# Mutations in a nanobody designed against a Dictyoglomus DUF4388 protein

The target was a DUF4388 domain-containing protein from Dictyoglomus.

Target sequence: MFLEGKLEALDFITLISFLTYSNKTGILEISINHNEGLIFIYNGEVYNVYYNKRWGKDALFEIVLYEYIDFCFIEGNYKVERKIWDRSEKIILELLKDYDERKALELCSVNV

Starting nanobody, numbered sequentially: EVQLVESGGGLVQAGGSLRLSCVASGIILDGNINAWYRQPPGNERDWVATIKDDVTVYADSVKGRFTVSRDNAKNTLYLQMNSLEPEDTATYYCWDLRNKIWGQGTLVTVSS

Predicted complex (target, then binder):
Amino acid sequence: MFLEGKLEALDFITLISFLTYSNKTGILEISINHNEGLIFIYNGEVYNVYYNKRWGKDALFEIVLYEYIDFCFIEGNYKVERKIWDRSEKIILELLKDYDERKALELCSVNV
Amino acid sequence: EVQLVESGGGLVQAGGSLRLSCVASGIILDGNINAWYRQPPGNERDWVATIKDDVTVYADSVKGRFTVSRDNAKNTLYLQMNSLEPEDTATYYCWDLRNKIWGQGTLVTVSS
């Protein structure tokens, strides 16, 4: 399967949730302005992420700080070192919580 | 006019080696996610390898036999293919994620 698009951060988190719930295996390649990253998914589990010369869970949280993310999902069986040991449902809840907290702060700052 | 042009394909016996090249014009590859894909006769396009900065990842079927690299001074992506098998017979395509562009492909035929 080959799927591509551009998504606002909340919709991108929803895409990750769909890929995990559907037990997909593949690479989710992403592009943000001038930088690109890789999200590795095996049998519905996000098990490593590379972005901005960093690996692991922190790289994933950095990606979703951006308003829009270009992506390409490529189905296939890939092998890289596992660096994320949390269950994907927990990671998704943390991503959503982080997104909600950031949006609440933006509303409180009222600075546009 | 943005182009990716593959070369280096041909006929080779099983166990042999080939090196594919993909020359980019109109875009700069440095910093981008680039990938090799292949399309076996009568089948869908399959992912082979991806490179971003110093990170390389490979499909299980080619890991240990294929090496992706990039020469930024020559604006060229490479695929070194060793220990070739008949199952590696396919048209090989290069891909640039940032510009969402494919090359025209180069045919690799591996005979037993």
């Amino acid at each position: 399967m080959f799927l591509e698009g551009k998504l606002e951060a909340l919709d991108f988190i929803t895409l990750i949730s769909f890929l995990t719930y559907s037990n997909k295996t593949g690479i989710l390649e992403i592009s943000i302005n001038h930088n690109e990253g890789l999200i590795f998914i095996y049998n519905g589990e996000v098990y490593n992420v590379y972005y901005n010369k960093r690996w692991g869970k922190d790289a994933l949280f950095e990606i979703v700080l951006y308003e829009y993310i270009d992506f390409c999902f490529i189905e296939g069986n890939y092998k890289v070192e596992r660096k994320i040991w949390d269950r994907s449902e927990k990671i998704i809840l943390e991503l959503l919580k982080d997104y909600d907290e950031r949006k609440a702060l933006e509303l409180c700052s009222v600075n546009v | 006019e943005v182009q990716l042009v593959e070369s280096g394909g041909g006929l080779v016996q099983a166990g042999g080696s080939l090196r594919l090249s993909c020359v980019a014009s109109g875009i700069i590859l440095d910093g981008n996610i680039n990938a090799w894909y292949r399309q076996p006769p009568g089948n869908e396009r399959d992912w082979v390898a991806t490179i971003k900065d110093d990170v390389t990842v490979y499909a299980d079927s080619v890991k240990g036999r294929f090496t992706v690299s990039r020469d930024n001074a020559k604006n060229t992506l490479y695929l070194q293919m060793n220990s070739l098998e008949p199952e590696d017979t396919a048209t090989y395509y290069c891909w640039d994620l940032r510009n969402k562009i494919w090359g025209q492909g180069t045919l690799v035929t591996v005979s037993s």

All structures and effects on binding described here came from computation, not experiment.

## R98K

R98K, in CDR3, was a predicted improvement on the starting design. The original nanobody had no reliable pose, whereas this candidate docked with the backbone of Lys98 hydrogen-bonded to target Glu36. Because the bond did not involve the side chain, it left the advantage of lysine unexplained. The candidate became the reference, the best design so far and the basis for further mutations.

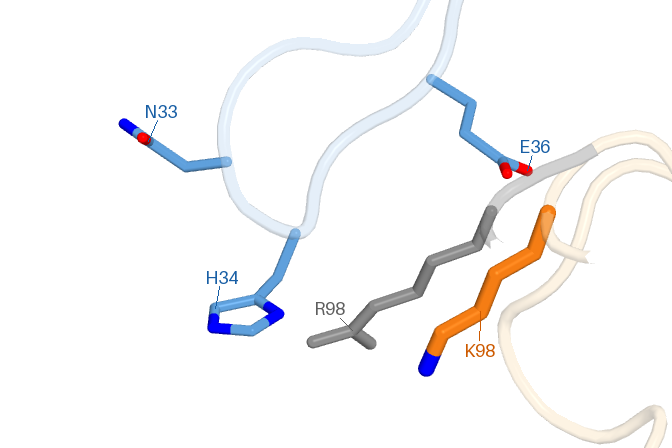
R98K near target Asn33, His34 and Glu36, with the old side chain in gray, the new one in orange and target residues in blue. Only one of the repeated predictions is pictured each time, with dashes for its possible hydrogen bonds; the discussion ignores those that don't recur across predictions.

## V55L

Given V55L in CDR2, the candidate was expected to fall short of the reference in binding. Val55 had rested against target Tyr50 and Trp55, but with leucine no dependable pose emerged. The longer side chain may have fitted poorly against these aromatic rings, and valine was kept.

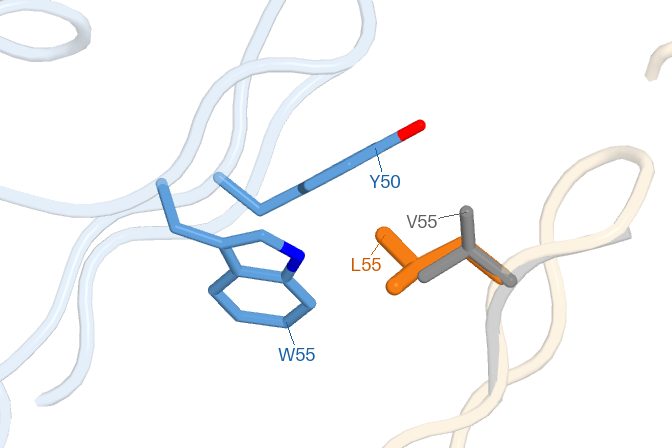
V55L laid onto the reference pose, beside target Tyr50 and Trp55.

## L97F

Once L97F was introduced into CDR3, the nanobody became a tighter binder in the model. Leu97 had touched only target Glu29 and Glu36, while phenylalanine also reached Ile30, Ser31, Phe71 and Cys72. Its broad ring probably covered these strand residues well enough to outweigh losses elsewhere, including the hydrogen bond from binder Tyr37 to target Glu29. Phe97 was carried forward.

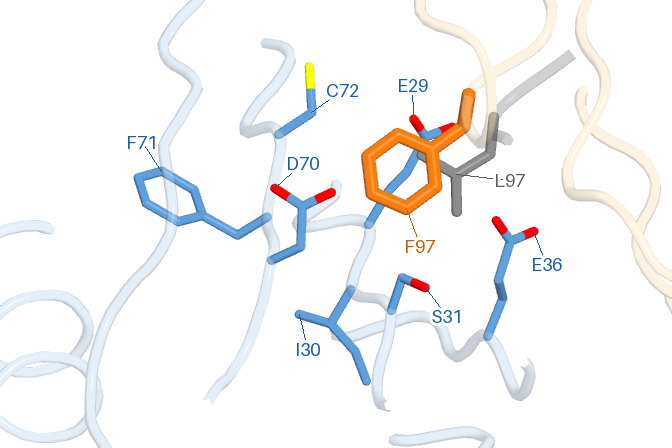
L97F among target Glu29, Ile30, Ser31, Glu36, Asp70, Phe71 and Cys72.

## K52P

K52P, in CDR2, brought no appreciable predicted change from the reference. Lys52 had lain against target Glu36 and Tyr50, and proline retained only Glu36. Gains elsewhere, such as a salt bridge from binder Asp54 to target Lys53, may have balanced the packing that was lost. The mutation was not kept.

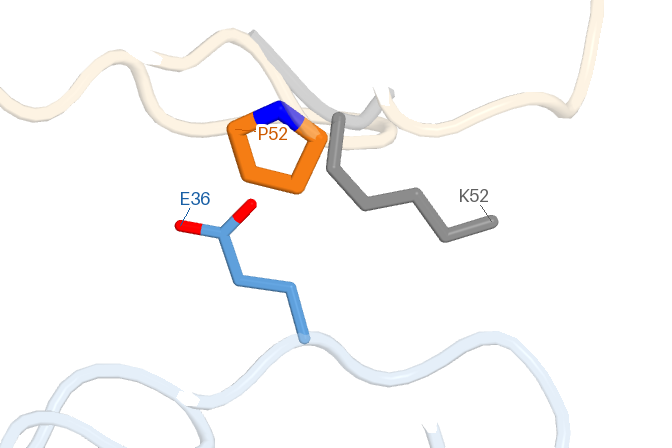
K52P beside target Glu36, with the old binder laid onto the new pose.

## K52L

With K52L at the same position, the candidate was expected to surpass the reference. Leucine kept the contacts with target Glu36 and Tyr50 and added Gly37 and Leu38, while binder Val55 also reached target Leu38. A branched hydrocarbon apparently suited this largely nonpolar patch better than a flexible, charged chain. Leu52 joined the reference.

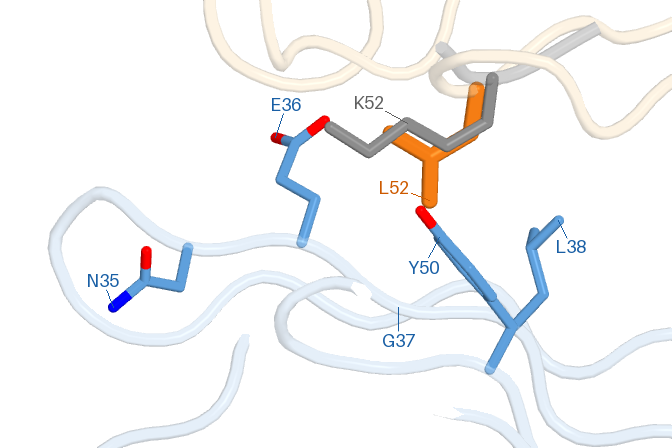
K52L with target Asn35, Glu36, Gly37, Leu38 and Tyr50.

## I33Y

After I33Y in CDR1, the nanobody became a far weaker predicted binder. Ile33 had nestled against target Glu29, Glu36 and Leu38, with a backbone hydrogen bond to Glu36. The tyrosine candidate could not be placed with confidence, which suggested too little room for its ring. Isoleucine stayed.

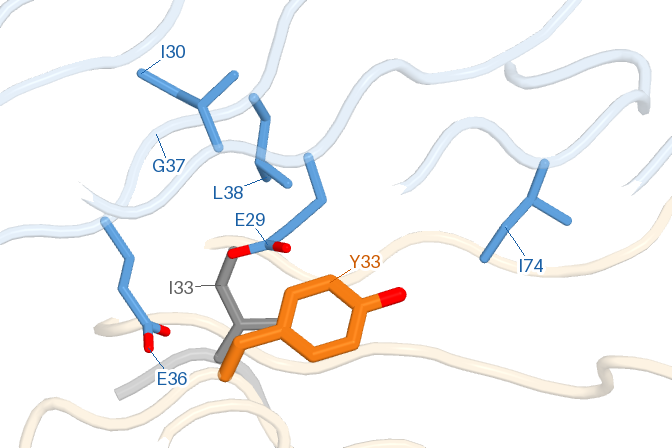
I33Y among target Glu29, Ile30, Glu36, Gly37, Leu38 and Ile74.

## L52F

L52F, in CDR2, was a computed regression from the reference. Phenylalanine held on to target Leu38 and Tyr50 but gave up leucine's contacts with Glu36 and Gly37. The pose shifted, and binder Asp53 lost its salt bridge to target Lys53. The ring was probably too bulky to sit as leucine had, and it was rejected.

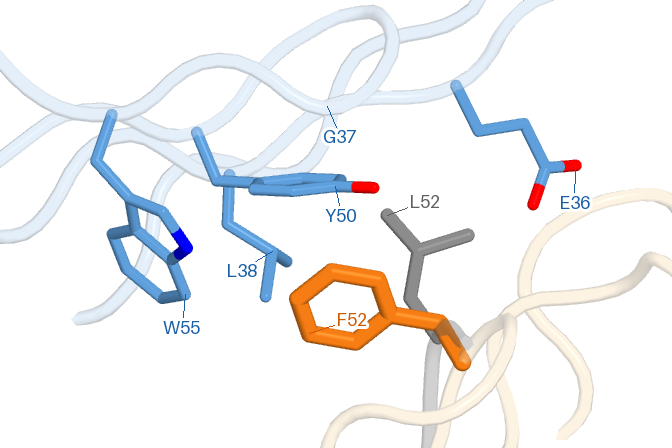
L52F with target Glu36, Gly37, Leu38, Tyr50 and Trp55.

## N32R

Given N32R in CDR1, the candidate was expected to roughly equal the reference. Asparagine and arginine alike only grazed target Glu36, so the added positive charge yielded no salt bridge. The position seemed peripheral, and Asn32 remained.

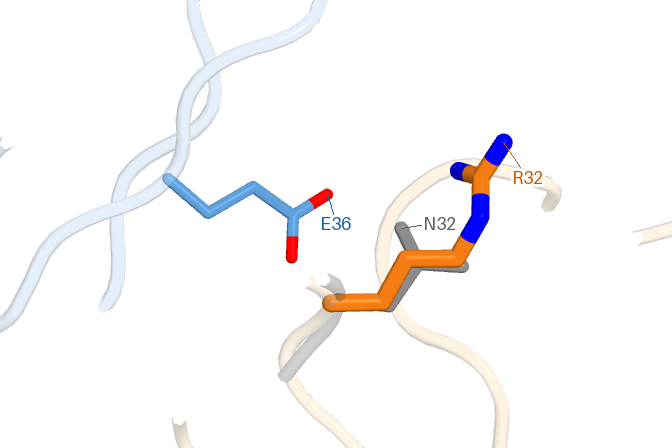
N32R near target Glu36.

## D53E

Once D53E was made in CDR2, modelled binding weakened. Like aspartate, glutamate formed a hydrogen bond to target Tyr50 and a salt bridge with Lys53, but it no longer packed against that lysine. Binder Val57 also lost touch with target Ile27. The extra methylene may have loosened the fit, and the reference stood.

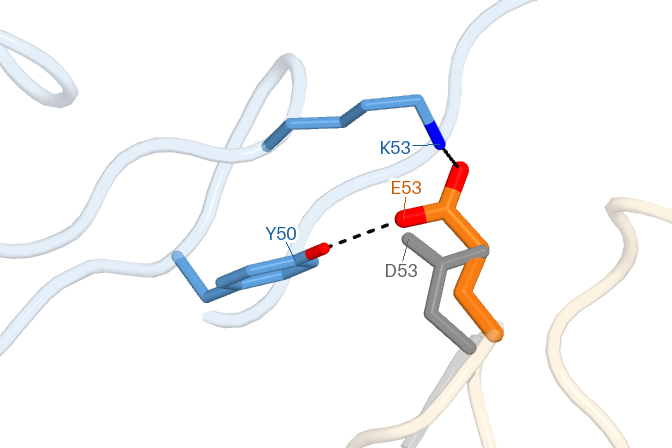
D53E beside target Tyr50 and Lys53.

## F97Y

F97Y, in CDR3, was a predicted step back from the reference. Tyrosine gained a hydrogen bond to the backbone of target Phe71 but lost phenylalanine's packing against Asp70 and Phe71. The bond perhaps failed to repay the cost of stripping water from the hydroxyl. Phe97 was retained.

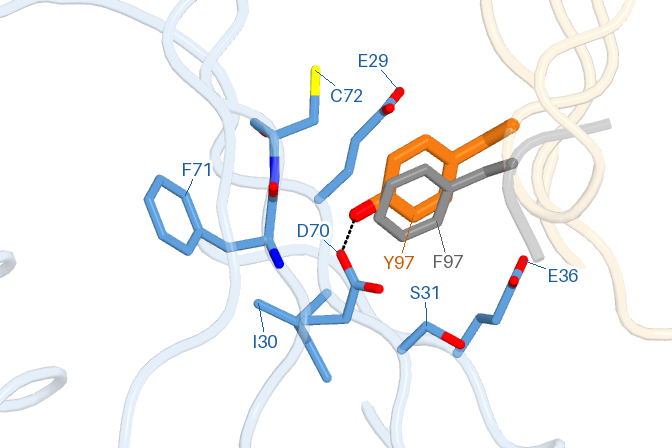
F97Y among target Glu29, Ile30, Ser31, Glu36, Asp70, Phe71 and Cys72.

## D53T

With D53T in CDR2, the candidate was expected to bind far better than the reference. Threonine abandoned aspartate's partners, target Tyr50 and Lys53, and hydrogen-bonded to Glu36 through both backbone and side chain. A small hydroxyl-bearing residue can donate a bond to a carboxylate that aspartate would repel, a plausible reason for the gain.

The pose also shifted. In the binder's framework, Arg45 formed a backbone-to-backbone bond with target Asn77, Tyr37 met target Ile74 and Trp47 met target Phe40, while binder Ile33 lost its bond to Glu36. This candidate became the reference.

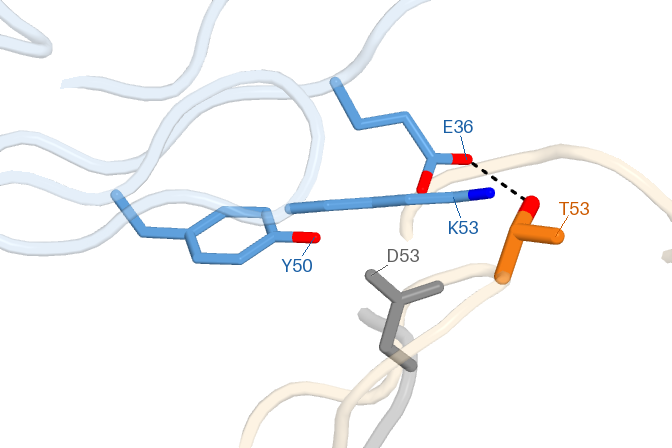
D53T with target Glu36, Tyr50 and Lys53.

## F97Y revisited

When F97Y was introduced into this new reference, the nanobody became a weaker predicted binder. The CDR3 tyrosine hydrogen-bonded to the side chain of target Ser31 and the backbones of Ser31, Asp70 and Phe71, and lost only the packing against Asp70. As even these bonds brought no benefit, the site appeared to prefer a nonpolar ring. Phenylalanine stayed.

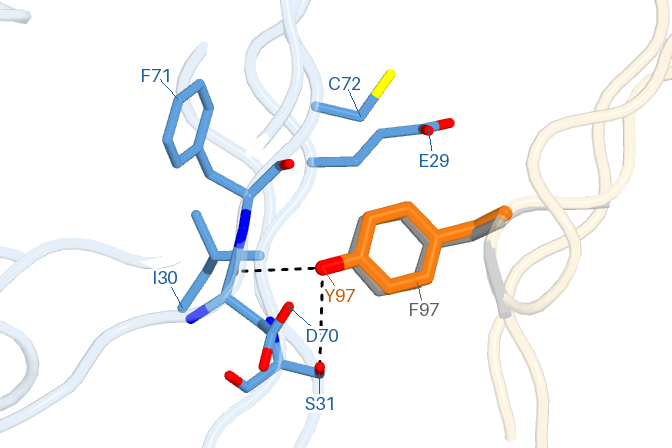
F97Y among target Glu29, Ile30, Ser31, Asp70, Phe71 and Cys72.

## L52F revisited

L52F, now next to Thr53 in CDR2, was a large computed regression. Phenylalanine touched the same target residues as leucine: Glu36, Leu38 and Tyr50. However, binder Thr53 lost both hydrogen bonds to Glu36, suggesting that the larger ring pushed its neighbor out of position. The mutation was discarded.

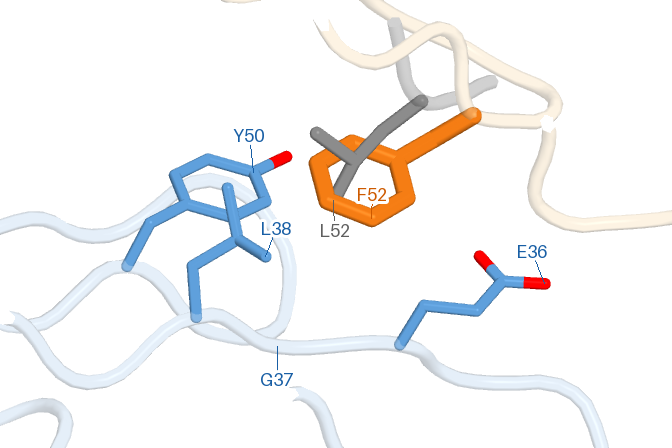
L52F with target Glu36, Gly37, Leu38 and Tyr50.

## D54I

Given D54I in CDR2, the candidate was expected to bind about as well as the reference. Aspartate had leaned on target Lys53 without a salt bridge, and isoleucine made the same contact. Charge seemed to matter little here, and Asp54 was left in place.

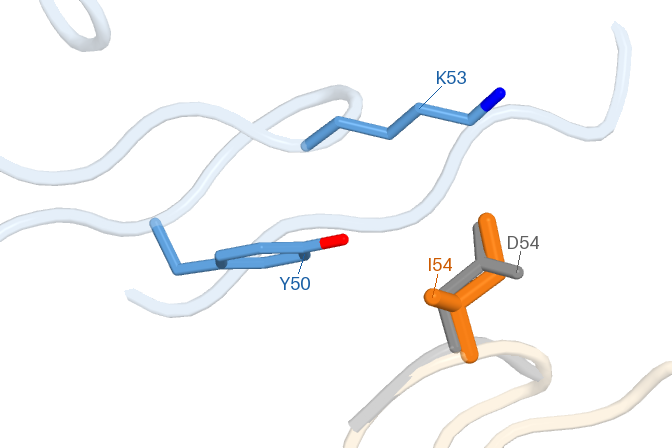
D54I near target Tyr50 and Lys53.

## T53Y

Once T53Y was introduced into CDR2, predicted binding became weaker. Tyrosine found no lasting contact with the target, forfeiting threonine's two bonds to Glu36, and the link from binder Arg45 to target Asn77 also disappeared. A hydroxyl apparently helped only on a side chain short enough to position it. Thr53 was kept.

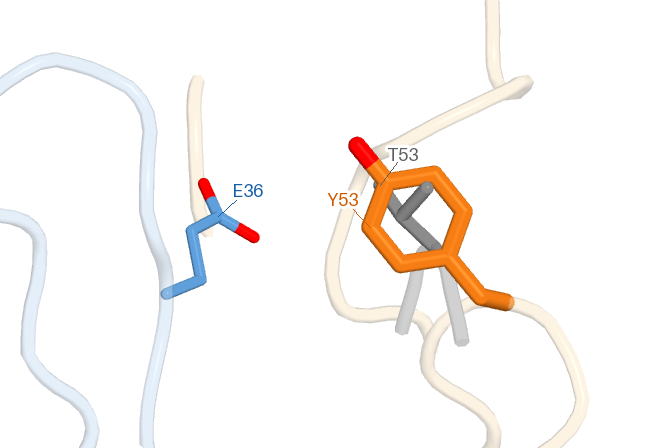
T53Y near target Glu36.

## V57S

V57S, in CDR2, was a large predicted setback relative to the reference. Val57 had packed against target Trp55, and with serine the complex had no reliable pose. The smaller, polar residue probably removed useful hydrophobic contact with the indole ring, so valine remained.

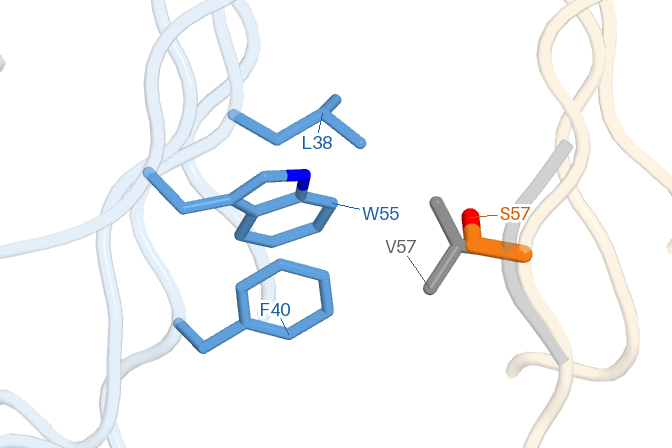
V57S laid onto the reference pose, with target Leu38, Phe40 and Trp55.

## L52N

With L52N in CDR2, the candidate was expected to fall short of the reference. Asparagine kept the contact with target Glu36 but lost Leu38 and Tyr50, and binder Trp47 parted from target Ile27 and Phe40. Though close to leucine in size, the amide was presumably too polar for this patch, and it was not adopted.

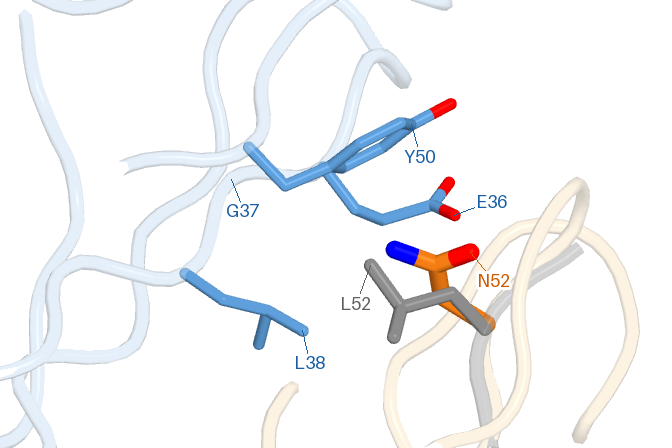
L52N with target Glu36, Gly37, Leu38 and Tyr50.

## L52K

After L52K restored the original CDR2 lysine, the nanobody became a far weaker binder in the model. Leucine's packing against target Glu36, Leu38 and Tyr50 gave way to an uncertain pose. Lysine had been tolerated earlier, so the arrangement adopted with Thr53 may have depended more heavily on leucine. Leu52 was retained.

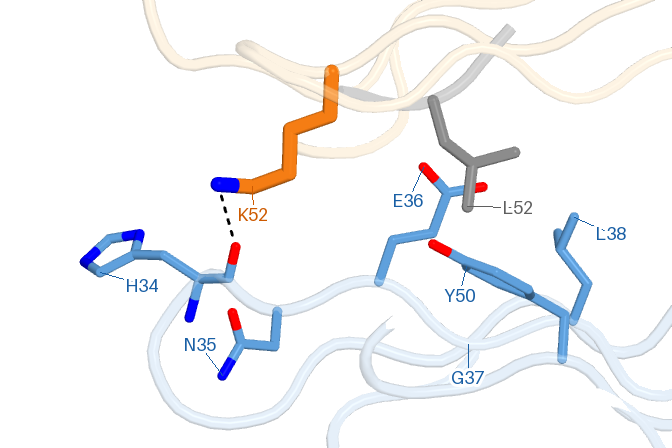
L52K with target His34, Asn35, Glu36, Gly37, Leu38 and Tyr50.

## The final design

The best design was the D53T candidate, which combined K52L, D53T, L97F and R98K. It had a confidently modelled interface and was predicted to bind far better than the starting nanobody.

Final sequence: EVQLVESGGGLVQAGGSLRLSCVASGIILDGNINAWYRQPPGNERDWVATILTDVTVYADSVKGRFTVSRDNAKNTLYLQMNSLEPEDTATYYCWDFKNKIWGQGTLVTVSS

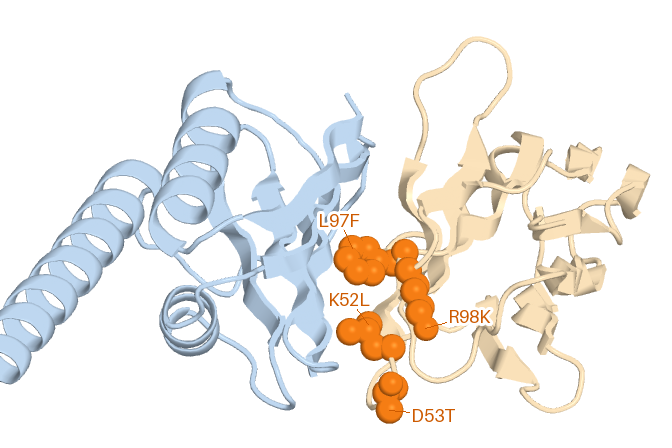
The whole final complex, with the target in pale blue, the binder in pale orange and side chains that differ from the start as orange spheres.

## What the predictions favored

The predictions favored nonpolar side chains of the right size against the target's strands. At binder position 97, phenylalanine covered target residues 29–31 and 70–72. At binder position 52, leucine fitted against target Glu36, Leu38 and Tyr50, and beside it a small hydrogen-bond donor, Thr53, engaged Glu36. Compact hydrophobic residues were also preferred at binder Ile33, against target Glu29 and Glu36, and at Val55 and Val57, against target Tyr50 and Trp55 respectively.

Other modelled contacts went untested by mutation. Binder Trp47 lay against target Ile27, Phe40, Tyr78 and Val80, and binder Tyr37, Trp95 and Trp102 gathered around target Ile74. Backbone bonds tied the framework to target Asn77 and Lys79, and binder Lys100 paired with target Asp70.

The computed results argued against extra bulk at binder positions 33, 52 and 55, polar or charged residues at 52, acids or tyrosine at 53, serine at 57 and a ring hydroxyl at 97. The single mutations tried at 32 and 54 made little difference. Added hydrogen bonds were favored only where the surrounding residues also appeared to fit.